Designing a minibinder for Late endosomal/lysosomal adaptor and MAPK and MTOR activator 5 from Phlebotominae

Target sequence: MDSNLETFCREILETPNTEGCLLANGQGLCIEAKGKVASPESSGILVALSEQAAKLEPNSNPPTVVLDYKDLTCFIQKHDSHTTAVYRRKK

Starting binder: DEEIIRLVAAARDELARALASPDDYTVEREGDGIGVRFSYDAARDTSTIEIRIGGPRWRIIIDAKDNADRVDEYLDATVELTRLFRRLLAQ

Co-folded model of the target and the binder:
Amino acid sequence: MDSNLETFCREILETPNTEGCLLANGQGLCIEAKGKVASPESSGILVALSEQAAKLEPNSNPPTVVLDYKDLTCFIQKHDSHTTAVYRRKK
Amino acid sequence: DEEIIRLVAAARDELARALASPDDYTVEREGDGIGVRFSYDAARDTSTIEIRIGGPRWRIIIDAKDNADRVDEYLDATVELTRLFRRLLAQ
Repeated sequence: MDSNLETFCREILETPNTEGCLLANGQGLCIEAKGKVASPESSGILVALSEQAAKLEPNSNPPTVVLDYKDLTCFIQKHDSHTTAVYRRKK
Repeated sequence: DEEIIRLVAAARDELARALASPDDYTVEREGDGIGVRFSYDAARDTSTIEIRIGGPRWRIIIDAKDNADRVDEYLDATVELTRLFRRLLAQ
């Protein structure tokens, strides 16, 4: 287990209104998931979303995918070979 | 499934014209529970694809628009992103 990656989610969860954090590798394997809303079962679909979105502008920074629920917003970003999902509560 | 394919097909010609211009645009189509919106903000050089499935909404925020001849890529990606969103929402 890579403790540096676990520290990443912990630091993200210290941000106000953050309810969950998920980190996945390039094969779609969940490396870390913290918070009730961040289900490890979602990692494959989240990686697929980020990879599909990145094809839209391959010469630019990877796009941000935003899921806008009633109470939550999920921000999905690709960083190198990894994908992060951050779940934030709407005020 | 066939509904999103019809929506993007209906948007194709308008999106193609919009992508050929450096100006702001908004191209939007809706049908029975699904909505899609393609937009560009020239001042920020930011493109957005927004997909709505019932209540939940997903936005893809793209930092730059670097190829105006990429209509079919945008439409194909929209269909695939919609399929992925449905799978995620079904979890």

All structures and binding outcomes here are computed, not measured.

1. The edit is Y to I at position 74, in binder helix 2, where tyrosine touches target L56 and hydrogen-bonds to E57. This would impair recognition: true? Result: Not true; predicted recognition improves, and this variant becomes the baseline. Isoleucine keeps the L56 contact without the hydrogen bond, and binder I60 also reaches L56. Nonpolar packing may matter more here than that bond.

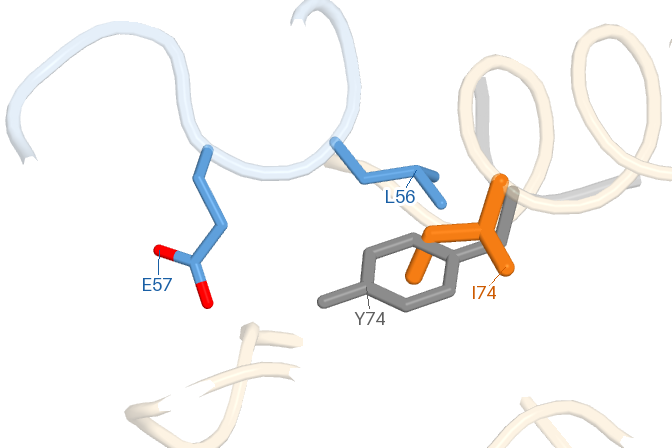
Y to I at position 74 beside target L56 and E57, with the old side chain gray, the new orange and target residues blue. Dashes in these pictures mark polar contacts in a single prediction; the text follows the consensus of the predictions, so the two can differ.

2. The edits are R to L at position 59 and D to L at position 66. The strand arginine meets target V66 through side chain and backbone; the loop aspartate grazes target L56. Is binding preserved, improved or reduced? Result: Improved in the prediction, so both edits join the baseline. Binder L59 keeps only the backbone hydrogen bond, while L66 rests against target L56. Added nonpolar contact may help, but neither edit is tested alone.

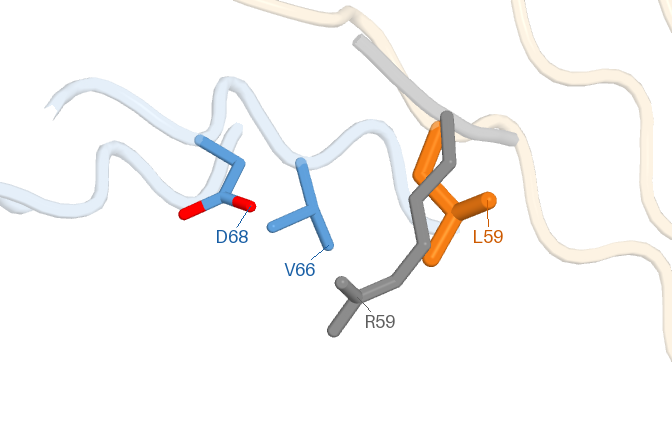
R to L at position 59, with target V66 and D68.

3. Binder L84, in helix 2, contacts target I45, A48, L49 and Q52. Will L to T at position 84 strengthen engagement? Result: No, predicted binding weakens, and the baseline stays. Threonine hydrogen-bonds to Q52 but loses A48, and binder L81 loses target L49. A small polar residue probably covers this greasy helix face poorly.

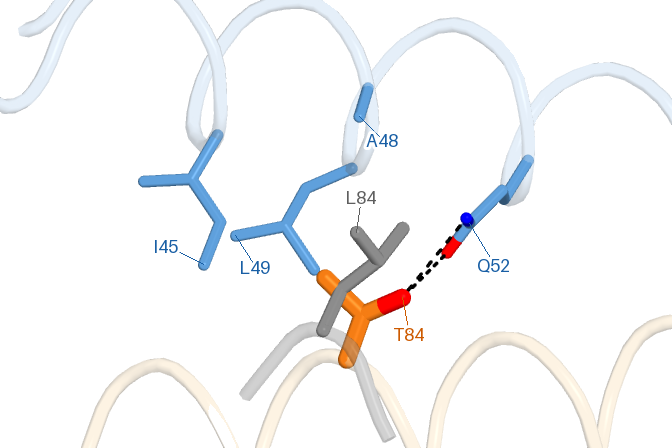
L to T at position 84, with target I45, A48, L49 and Q52.

4. The edits are G to D at position 55 and I to V at position 60. The loop glycine has no lasting contact; the strand isoleucine touches target L56, P63 and V65. Does binding survive intact? Result: Yes, predicted binding is similar, and the baseline stays. Aspartate finds no partner, while valine trades target V65 for A53, perhaps an even exchange.

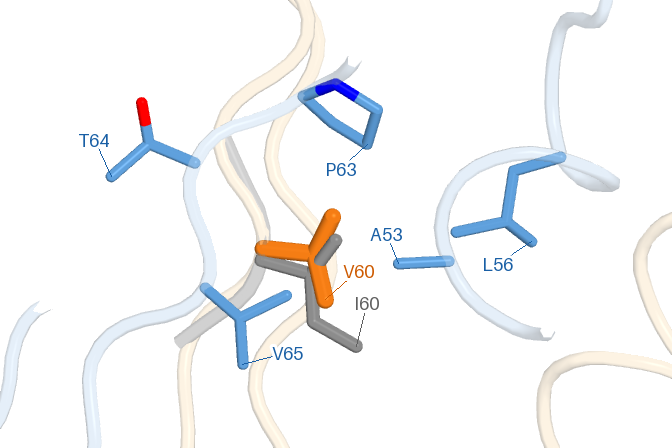
I to V at position 60, with target A53, L56, P63, T64 and V65.

5. The edits are L to R at position 66 and R to M at position 87. The leucine contacts target L56; the helix 2 arginine brushes target I45. These edits would impair recognition: true? Result: Not true; predicted recognition stays steady, and neither is kept. Binder R66 leaves L56 while M87 settles against I45, so loss and gain may cancel.

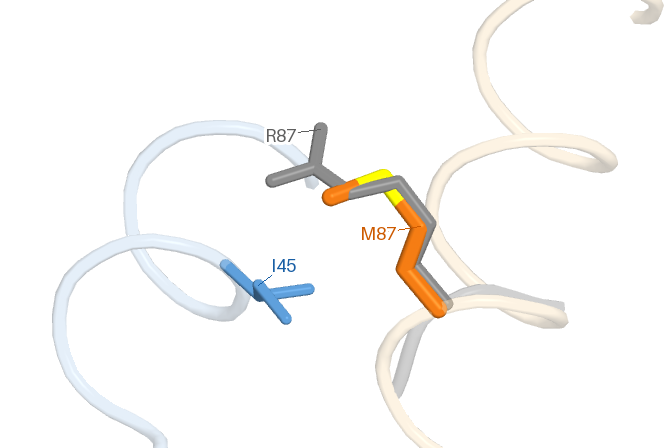
R to M at position 87, with target I45.

6. Binder R87 only skims target I45. Is binding preserved, improved or reduced following R to E at position 87? Result: Preserved, as modelled; the baseline stays. Glutamate lies against I45. Tolerance of reversed charge suggests this position contributes little.

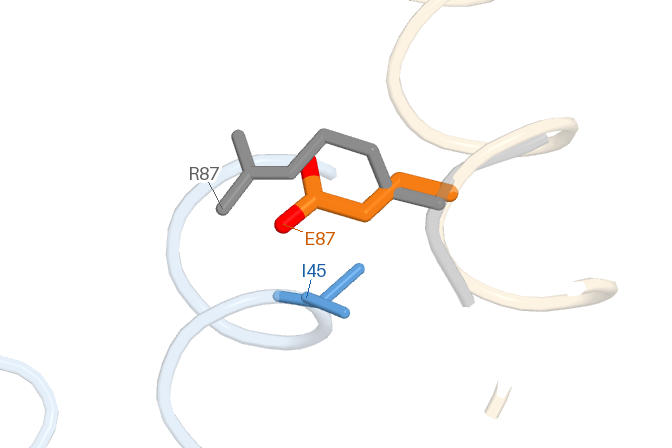
R to E at position 87, with target I45.

7. Binder L88, in helix 2, touches target I45. Will L to Y at position 88 strengthen engagement? Result: No, predicted strength is about the same, and leucine stays. Tyrosine reaches target I45, L46, L67 and Y69, and hydrogen-bonds to target Y69 and Y87. The contacts do not explain the absence of a gain.

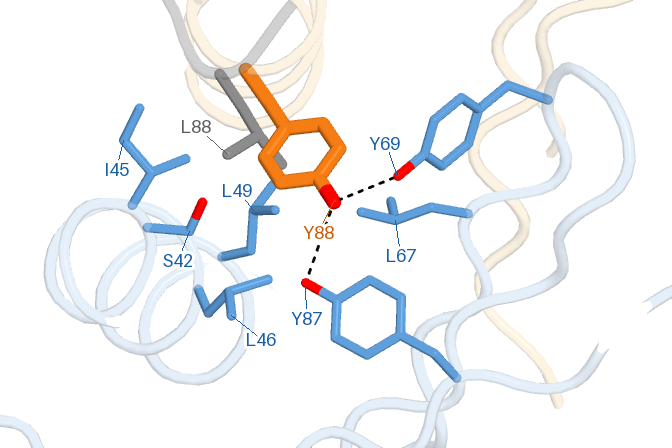
L to Y at position 88, with target residues including I45, L46, L67, Y69 and Y87.

8. The edits are R to Y at position 70 and L to E at position 88. The loop arginine hydrogen-bonds to the backbone of target K55 and L56 and touches target P58; the leucine meets target I45. Does binding survive intact? Result: No, predicted binding weakens greatly, and both edits are dropped. Binder Y70 has no stable contact, E88 keeps I45 and hydrogen-bonds to target Y69, and binder Q91 loses target S42 and I45. Lost backbone bonds and charge beside a nonpolar patch could both contribute.

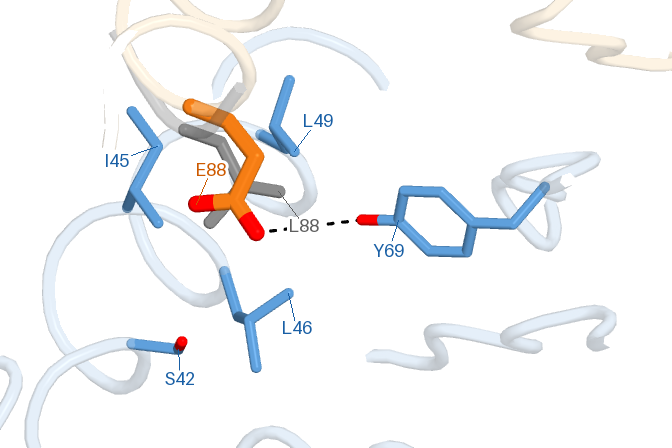
L to E at position 88, with target S42, I45, L46, L49 and Y69.

9. The edits are I to A at position 74 and L to Q at position 84. The isoleucine now grazes target L56; the leucine covers target I45, A48, L49 and Q52. These edits would impair recognition: true? Result: True, predicted recognition suffers, and the baseline stays. Alanine still grazes L56, while glutamine keeps only A48 and L49. As in variant 3, polarity at 84 may be costly, though alanine could share the blame.

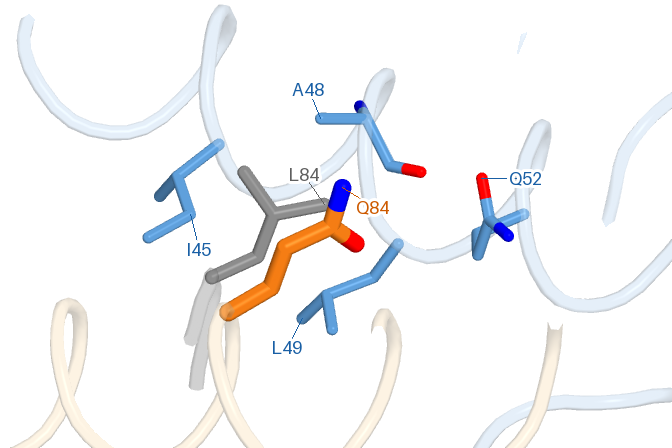
L to Q at position 84, with target I45, A48, L49 and Q52.

10. Binder K65, in a loop, lightly contacts target E57. Is binding preserved, improved or reduced following K to M at position 65? Result: Preserved in the prediction; lysine stays. Methionine leans on target E57 and S60, suggesting that positive charge is dispensable here.

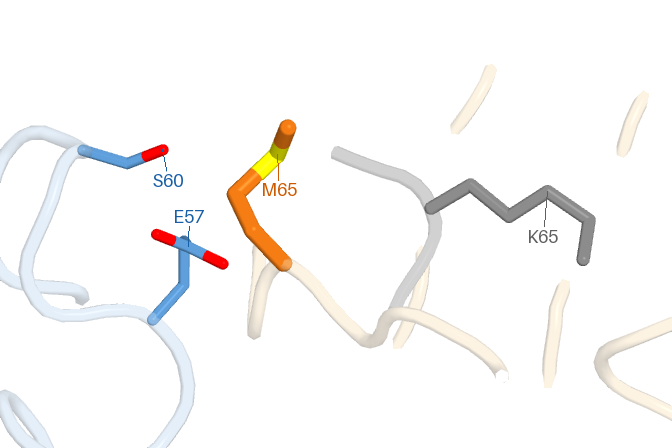
K to M at position 65, with target E57 and S60 and the old binder overlaid on the new pose.

11. The edits are L to E at position 81 and Q to A at position 91. The helix 2 leucine contacts target L49, Q52, A53 and L56. The terminal glutamine touches target I45 and hydrogen-bonds to S42 and the E41 backbone. Will the binder engage more strongly? Result: No, less strongly by prediction; neither edit is kept. Glutamate retains L49 and hydrogen-bonds to the A53 backbone, while alanine loses the glutamine's contacts. Burying a charge, freeing the terminus or both may be responsible.

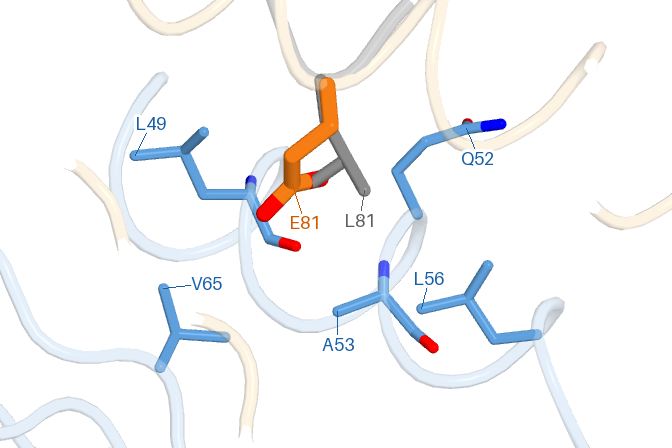
L to E at position 81, with target L49, Q52, A53, L56 and V65.

12. Binder F85, in helix 2, rests on target L67. Does binding survive F to M at position 85 intact? Result: Yes, intact as modelled; the baseline stays. Methionine only brushes target L49 and L67, so the aromatic ring seems unnecessary.

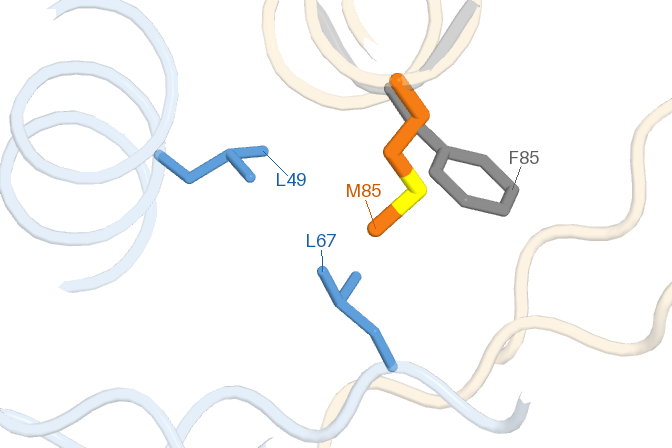
F to M at position 85, with target L49 and L67.

13. Binder P56, in a loop, skims target D68 and Y69. P to I at position 56 would impair recognition: true? Result: True, predicted recognition is impaired, and proline stays. Isoleucine sits against Y69, so contacts do not explain the loss. Proline's restricted backbone may hold the loop in a useful shape.

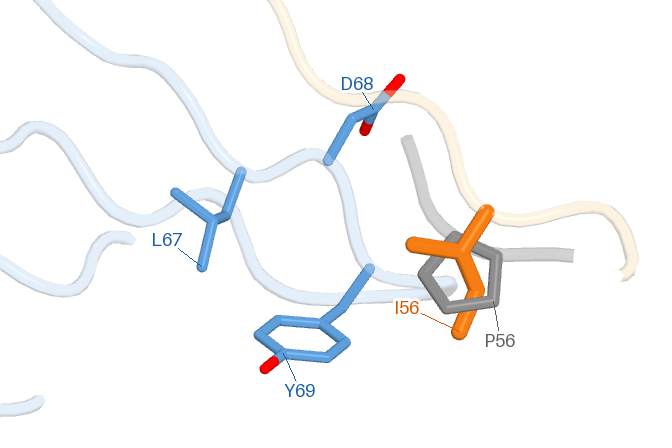
P to I at position 56, with target L67, D68 and Y69.

14. Binder I61, in strand 4, shares a backbone hydrogen bond with target T64. Is binding preserved, improved or reduced following I to R at position 61? Result: Preserved in the prediction; the baseline stays. The strand pairing shifts, joining binder R61 to target V66 and binder L59 to target D68. Backbone bonding needs no particular side chain, which may explain the tolerance.

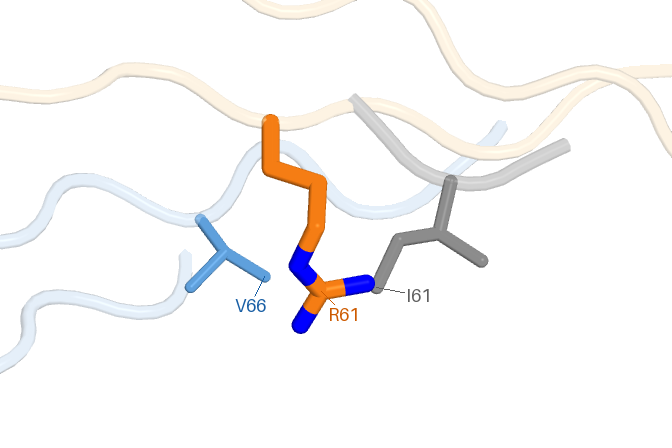
I to R at position 61, with target V66 and the old binder overlaid on the new pose.

15. Binder W58, in the loop before strand 4, touches target L67. Will W to P at position 58 strengthen engagement? Result: Yes, predicted binding is stronger, and this variant becomes the baseline. Proline meets target Y69, and binder L59 gains packing and a backbone hydrogen bond with target D68. That bond also appears in variant 14 without benefit, so a stiffer loop may be part of the reason.

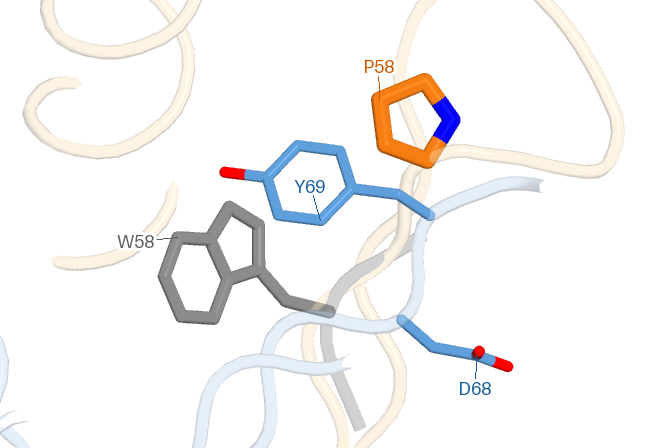
W to P at position 58, with target D68 and Y69 and the old binder overlaid on the new pose.

16. Binder E80, in helix 2, lies against target Q52. Does binding survive E to Y at position 80 intact? Result: Yes, predicted binding holds; glutamate stays. Tyrosine makes the same contact, which apparently requires no charge.

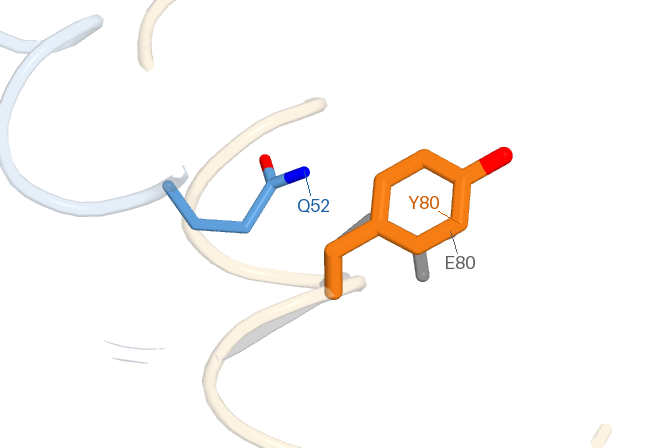
E to Y at position 80, with target Q52.

17. Binder L88 still contacts target I45. L to I at position 88 would impair recognition: true? Result: Not true; predicted recognition stays steady, and the baseline stands. Isoleucine keeps I45 and adds target L46, while binder Q91 loses its bond to target E41. The similar nonpolar side chains seem interchangeable.

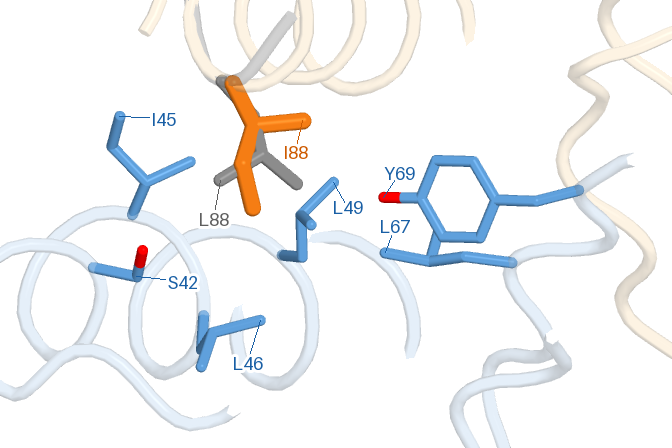
L to I at position 88, with target residues including I45 and L46.

The best design is variant 15, predicted to bind far better than the start, with a confidently modelled interface. It carries W to P at position 58, R to L at position 59, D to L at position 66 and Y to I at position 74.

Final binder: DEEIIRLVAAARDELARALASPDDYTVEREGDGIGVRFSYDAARDTSTIEIRIGGPRPLIIIDAKLNADRVDEILDATVELTRLFRRLLAQ

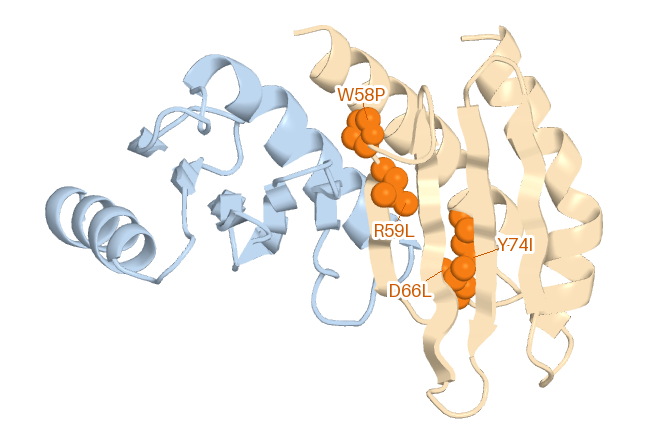
The final complex, with the target pale blue, the binder pale orange and side chains that differ from the start as orange spheres.

The predictions favor a binder that pairs with the target's strand and covers its nonpolar helix face. Binder L59 and I61 supply backbone bonds to target D68 and V66, with nonpolar I60 and I62 alongside and prolines at 56 and 58 in the preceding loop. Binder leucines 81 and 84 cover the patch around target L49, and isoleucine is preferred to tyrosine at 74. Leucines at 59 and 66 are favored as a pair. Binder R70 and Q91 offer hydrogen bonds near opposite ends of the target helix, although neither is tested alone.

Binder positions 61, 65, 80, 85, 87 and 88 accept the single edits tried, and extra contacts there bring no predicted gain. The predictions argue against a polar residue at 84 and against isoleucine in place of proline at 56. Less certainly, because the edits come in pairs, they disfavor glutamate at 81 or 88 and the removal of R70 or Q91.